Side-chain variants of a minibinder against the enamine deaminase RidA

The target is the enamine deaminase RidA: MIRKENAKEAKYLGLNIENEYGYAQGVKVGDTIYLSGQVSVDGQGNVVGIGNMETQILQAYANIQKVLEQYNASIENVVDEIIFVTDMEAASRVAGKCRREIYSGTPVVASTVIEISRLAVPELMVEIKCTAKI

The starting design is a 74-residue minibinder: SELNLRIQFARIYQDANRAFKRKKRAGLLSDGEISKYQNLIEEAYDVLNKDEGYDKKAARKYIALLEKALAELQ

Folding the sequences together gives this model.
């Protein structure tokens, strides 16, 4: 009998880039959910909060939550995150506030923040890559 | 449009800030130059980060200053 824990369960946000570049926003295998990096875009694919690191961080996490909800999961299921930023100083000023809003209390998540030169769209200031466990 | 101005500002801000950090980390800037560019970058960000009450005149001013800074930092 073929075990279902090896099957890939993909989820999407409905963005044109998903078909254009051929990728899912989330892929679940067994009890593990691998999320594509999420950025500050709305449901139309427009950048939200141009020039505003705080707004972009919150929108990126909102998109993570939207993907996780399709698996009946939440931000509490995230065990590992990598946060890519284009301006470490701007991120550092708001990171604590943003994380307190997102994780509602004491977060239990492995986390890395890295400054990089650019993201795919120049107006983007942050991208957050997560792995979740159900 | 305001959207286009915001995009232009965000792009030049990122380029100038990146150039500044590279030269600062390489030890290629005097203390006076570090203060000058750091102040410019911080002042520019205060204008750039406004979701509401965006000051277009200030934005155009800092775009010009950042373009000059980027050219100096090349």
């Amino acid at each position: 009998m073929i075990r279902k824990e090896n099957a890939k369960e993909a989820k999407y946000l409905g963005l044109n880039i998903e078909n254009e570049y051929g990728y899912a926003q989330g892929v679940k295998v067994g009890d593990t959910i691998y999320l594509s990096g999420q950025v500050s875009v709305d449901g139309q694919g427009n950048v939200v909060g141009i020039g505003n690191m705080e707004t972009q961080i919150l929108q990126a996490y909102a998109n993570i939550q939207k993907v996780l909800e399709q698996y009946n999961a939440s931000i509490e299921n995230v065990v590992d995150e990598i946060i890519f930023v284009t301006d470490m100083e701007a991120a550092s000023r708001v990171a604590g506030k943003c994380r307190r809003e997102i994780y509602s209390g004491t977060p239990v998540v492995a986390s890395t923040v890295i400054e990089i030169s650019r993201l795919a769209v120049p107006e983007l200031m942050v991208e957050i890559k997560c792995t979740a466990k159900i | 449009s305001e959207l286009n101005l915001r995009i232009q500002f965000a792009r030049i801000y990122q380029d100038a800030n990146r150039a500044f950090k590279r030269k600062k980390r390489a030890g290629l800037l005097s203390d006076g130059e570090i203060s000058k560019y750091q102040n410019l970058i911080e002042e520019a960000y205060d204008v750039l980060n406004k979701d509401e009450g965006y000051d277009k005149k200030a934005a155009r001013k800092y775009i010009a200053l950042l373009e000059k800074a980027l050219a100096e930092l090349q």

All structures and effects on binding described here are computed, not measured.

The first variant, R6K, scores far below the starting design. Arg6, in the binder's first helix, only grazes the target's Ile50, yet with lysine the model finds no reliable binding mode. Both side chains are positive, so charge alone appears insufficient. The starting sequence remains the working design.

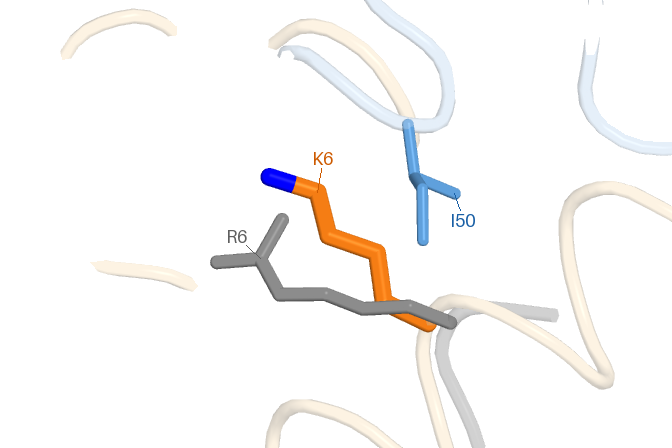
R6K is shown near target Ile50, with the old side chain in gray, the new one in orange and the target residue in blue. Only one of the repeated predictions is pictured each time, with dashes for its possible hydrogen bonds; some don't hold up in repeat predictions, and the text doesn't count them.

With Y45L, in the second helix, predicted affinity decreases sharply. The binder's Tyr45 hydrogen-bonds to the backbone of target Met53 and rests against target Ala90, whereas the leucine variant cannot be placed with confidence. Leucine is hydrophobic but has neither the hydroxyl nor the flat ring, and either loss may matter.

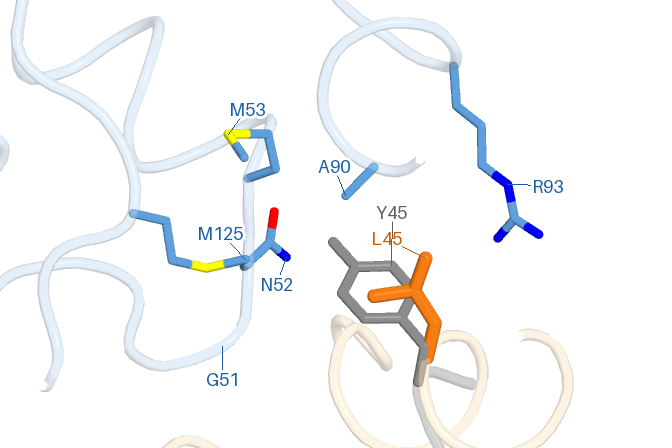
Y45L is shown among target residues including Met53, Ala90 and Arg93.

The mutation I7F makes the design much less likely to bind, by the model. Ile7, in the first helix, lies against the target's Glu123, and with phenylalanine the arrangement of the complex becomes uncertain. A rigid aromatic ring may be too large for a space that suits a compact, branched side chain.

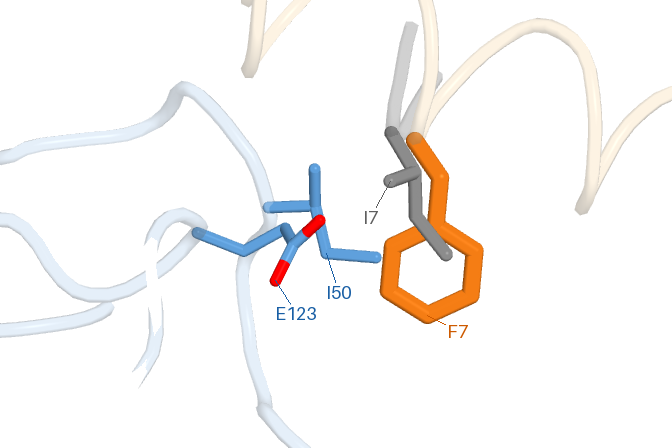
I7F is shown with target Ile50 and Glu123.

For R6E, predicted affinity is far lower than that of the working design. The light contact of Arg6 with target Ile50 gives way to a poorly defined complex. This mutation reverses the charge, but since lysine also fares badly, the reach or guanidinium group of arginine is a likelier requirement.

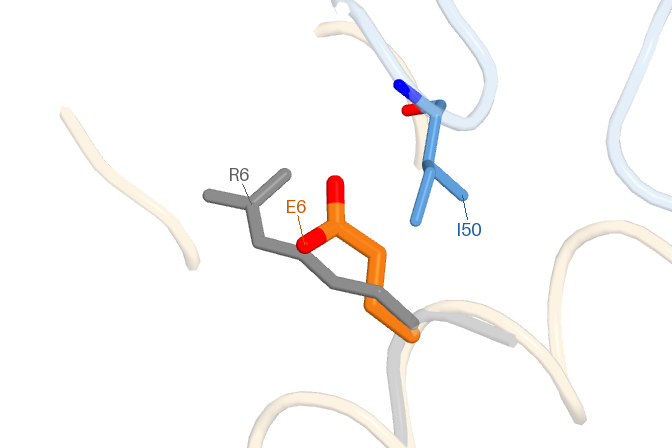
R6E is overlaid on the earlier design's pose, beside target Ile50.

N17Y, in the first helix, is computed to be strongly unfavorable. The binder's Asn17 just brushes the target's Asp87, and the tyrosine variant has no dependable docked position. A bulky ring may be hard to accommodate beside this acidic patch, where a small polar amide leaves room for water.

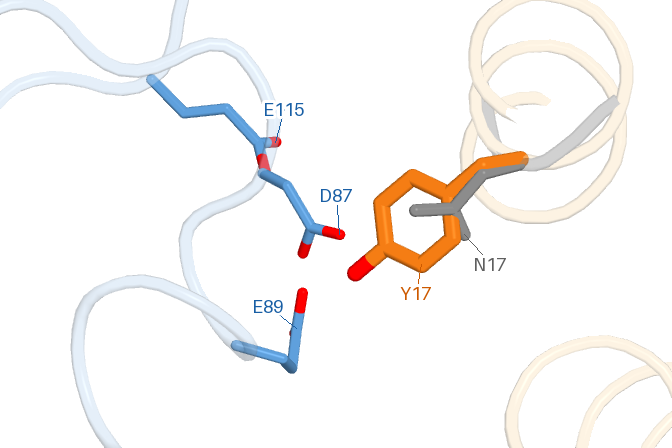
N17Y is overlaid on the earlier design's pose, with target Asp87, Glu89 and Glu115.

With D51E, in the loop after the second helix, predicted affinity increases. Asp51 hydrogen-bonds to the target's Asn52 and Thr55 and leans on Asn52. Glu51 gives up the hydrogen bond to Asn52, keeps the one to Thr55 and lies against both residues. The extra methylene plausibly lets the side chain cover more surface while still presenting a carboxylate. This variant becomes the working design.

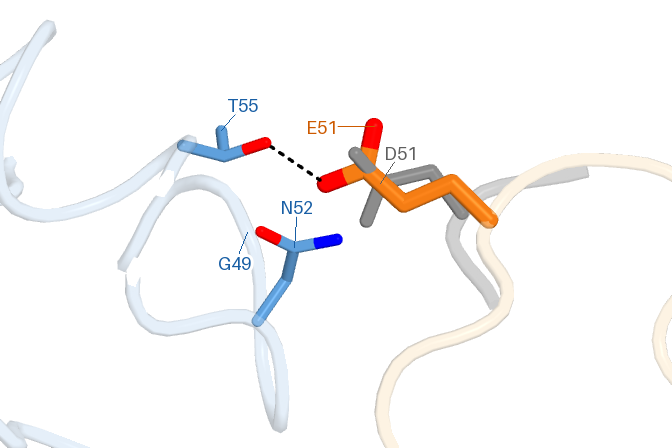
D51E is shown with target Gly49, Asn52 and Thr55.

Y45D scores far below the new working design. The model no longer settles on a complex once the tyrosine that spans target Met53 and Ala90 is replaced. Aspartate is probably too short to make those contacts, and it would bring negative charge toward the target's Asp87.

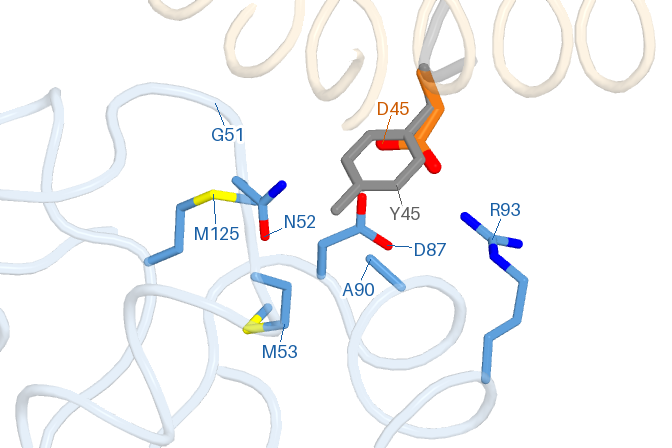
Y45D is overlaid on the earlier design's pose, among target residues including Met53, Asp87, Ala90 and Arg93.

R6G lowers predicted affinity steeply. Glycine removes the side chain that skims target Ile50, and the binder's placement is again unresolved. Glycine can also destabilize a helix, but that would not account for lysine and glutamate. Together the substitutions suggest a need for arginine itself, which its faint contact does not explain.

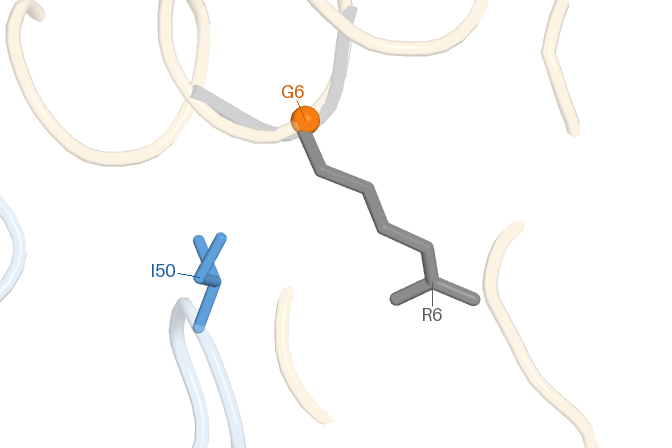
R6G is overlaid on the earlier design's pose, next to target Ile50.

The R25K variant is much less likely to bind, according to the model. Arg25, in the first helix, forms a salt bridge with the target's Glu115, while the lysine version yields no trustworthy complex. Lysine keeps the charge but is shorter and lacks the planar guanidinium group, so it may pair less well with this carboxylate.

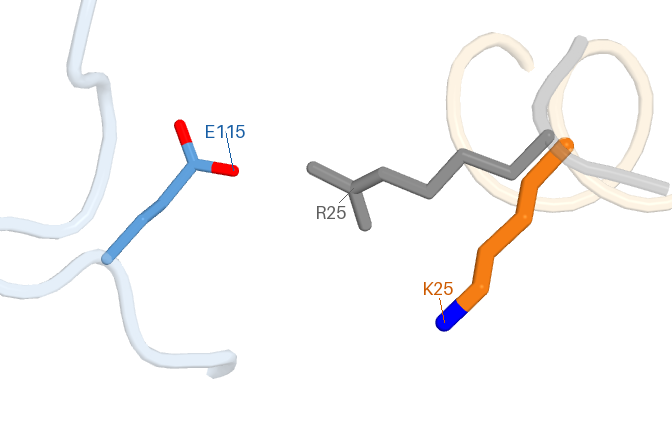
R25K is shown with target Glu115.

E51L is computed to be highly unfavorable. Glu51 lies along the target's Asn52 and Thr55 and hydrogen-bonds to the latter, and with leucine no clear binding mode emerges. Aspartate and glutamate both support a complex, which suggests that this polar site calls for a hydrogen-bond acceptor as well as surface contact.

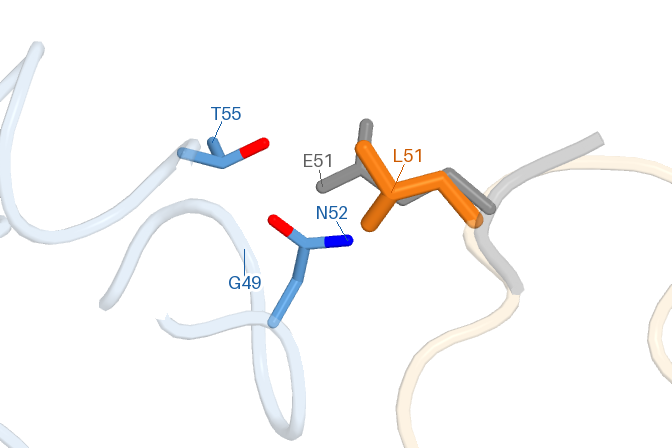
E51L is shown with target Gly49, Asn52 and Thr55.

With N49S, late in the second helix, predicted affinity increases greatly. In the working design, Asn49 makes a backbone hydrogen bond to the target's Asn52 and sits against it, and Ser49 does the same. The contacts therefore do not explain the gain, although a smaller side chain might let the surfaces meet more easily. The mutation is carried forward with D51E.

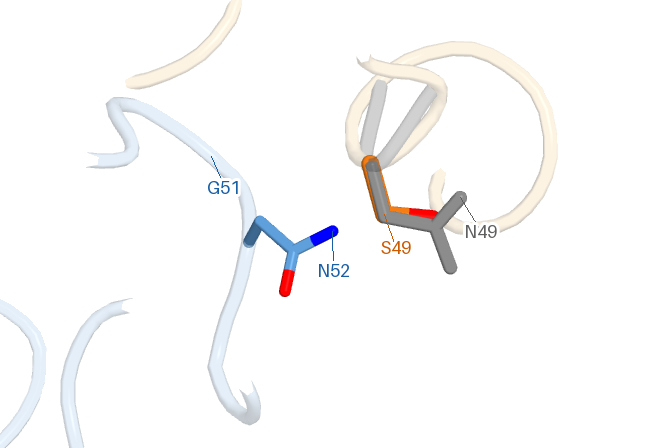
N49S is shown with target Gly51 and Asn52.

At the neighboring helix position, L48M scores above the working design. Leucine and methionine both rest on the target's Gly51. Glycine leaves the target backbone exposed, and the flexible, unbranched methionine may follow that surface more closely. L48M joins the working design.

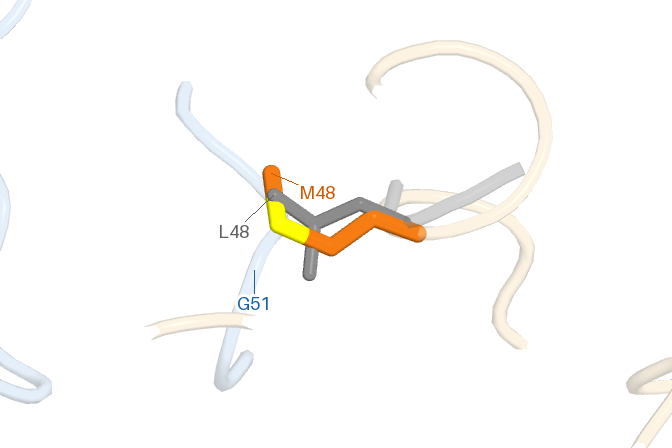
L48M is shown with target Gly51.

D31E leaves predicted affinity essentially unchanged. Neither aspartate nor glutamate at this position in the second helix makes a lasting contact with the target, so the added length probably has nothing to act on. The working design keeps Asp31.

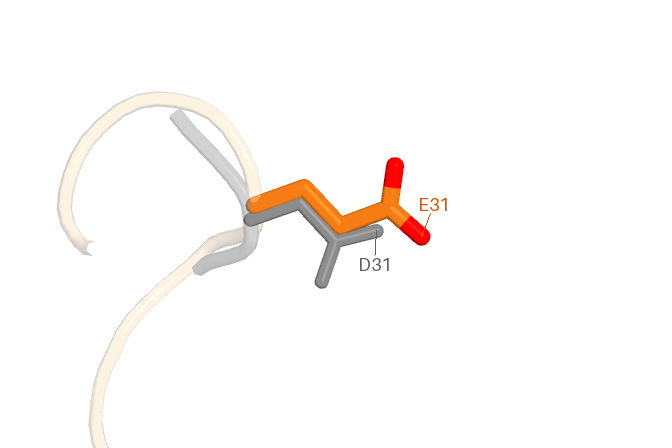
D31E is shown, with no target residue close enough to be drawn.

E67Q, in the third helix, scores about level with the working design. The binder's residue 67 has no persistent partner on the target as either an acid or an amide, and its charge seems to matter little. The mutation is not retained.

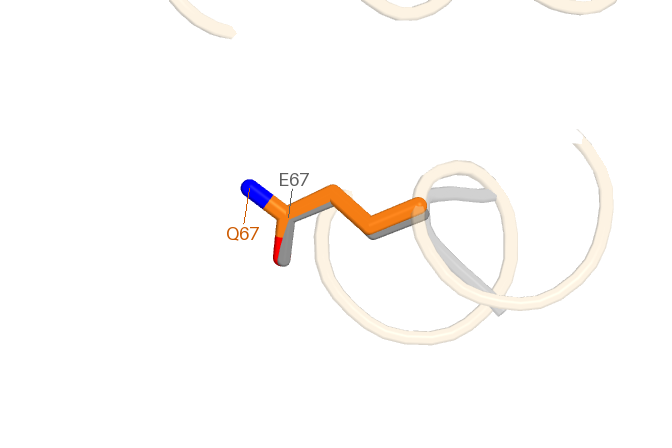
E67Q is shown, with no target residue within drawing range.

For Y45R, predicted affinity is lower. In the working design, Tyr45 hydrogen-bonds to the backbone of target Met53 and lies against target Ala90 and Arg93. Arg45 keeps the Ala90 contact and gains a salt bridge with target Asp87, but it loses the backbone hydrogen bond and places a positive charge close to Arg93. The new ion pair apparently does not repay these costs, and Tyr45 stays.

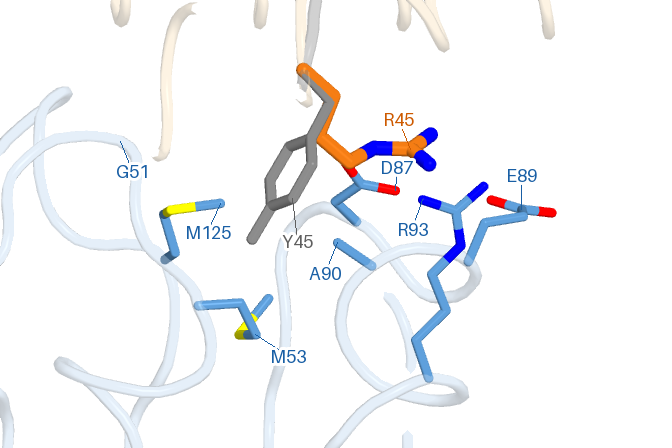
Y45R is shown among target residues including Met53, Asp87, Ala90 and Arg93.

L65G is computed to be roughly neutral. Neither leucine nor glycine at this third-helix position engages the target steadily, which is consistent with the result. Glycine in a helix can still cost folding stability, a question this comparison does not settle. The working design keeps Leu65.

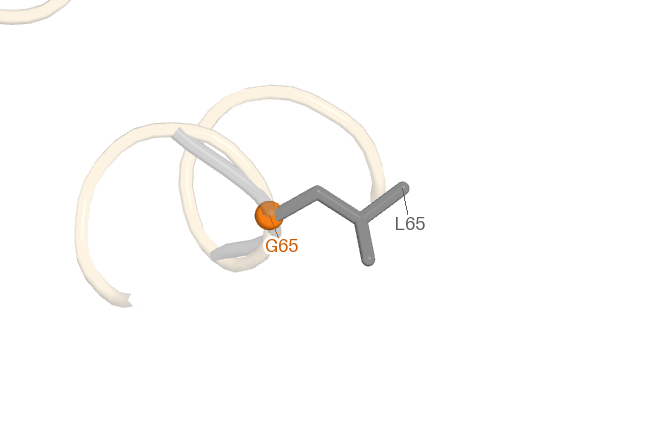
L65G is shown, with no target residue near enough to appear.

The best design overall is D51E+N49S+L48M, which scores far above the start and has a confidently predicted interface. Its sequence is: SELNLRIQFARIYQDANRAFKRKKRAGLLSDGEISKYQNLIEEAYDVMSKEEGYDKKAARKYIALLEKALAELQ

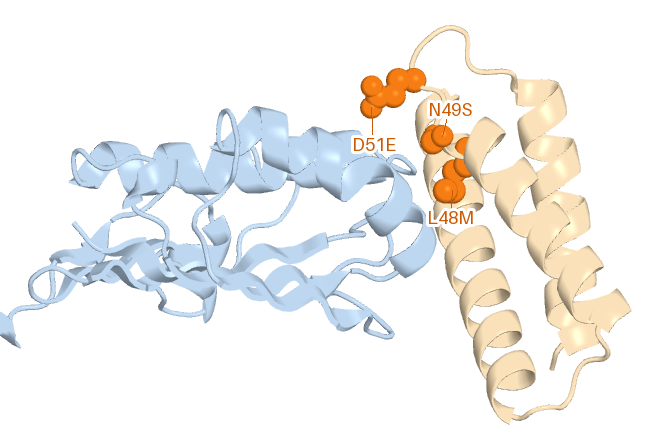
The whole final complex is shown with the target in pale blue, the binder in pale orange and the side chains that differ from the start as orange spheres.

Against RidA, the predictions favor a binder whose second helix and following loop fit closely along the target from Gly51 to Thr55. At binder position 45 they prefer tyrosine to leucine, aspartate or arginine, probably because it both hydrogen-bonds to the target's Met53 backbone and lies against Ala90 and Arg93. They also favor a flexible methionine at 48, a small serine at 49 and a glutamate at 51 that can hydrogen-bond to target Thr55.

In the binder's first helix, the predictions favor isoleucine over phenylalanine at 7, against target Ile50 and Glu123, and a small polar residue over tyrosine at 17. Arginine is preferred at 6 and 25, although neither is a steady contact in the final complex. That complex also has salt bridges from binder Arg11 to target Glu123, from binder Lys21 to target Asp87, Glu89 and Glu115, and from the second helix's Asp46 to target Arg93. Binder Tyr13 hydrogen-bonds to target Asp87, and binder Arg18 rests on target Ser117, but no variant tests any of these pairings.

Mutations at binder positions 31, 65 and 67 make little predicted difference. The changes to avoid, by the model, are aromatic bulk at 7 or 17, a hydrophobic side chain at 51, loss of Tyr45, and replacement of Arg6 or Arg25, even by lysine.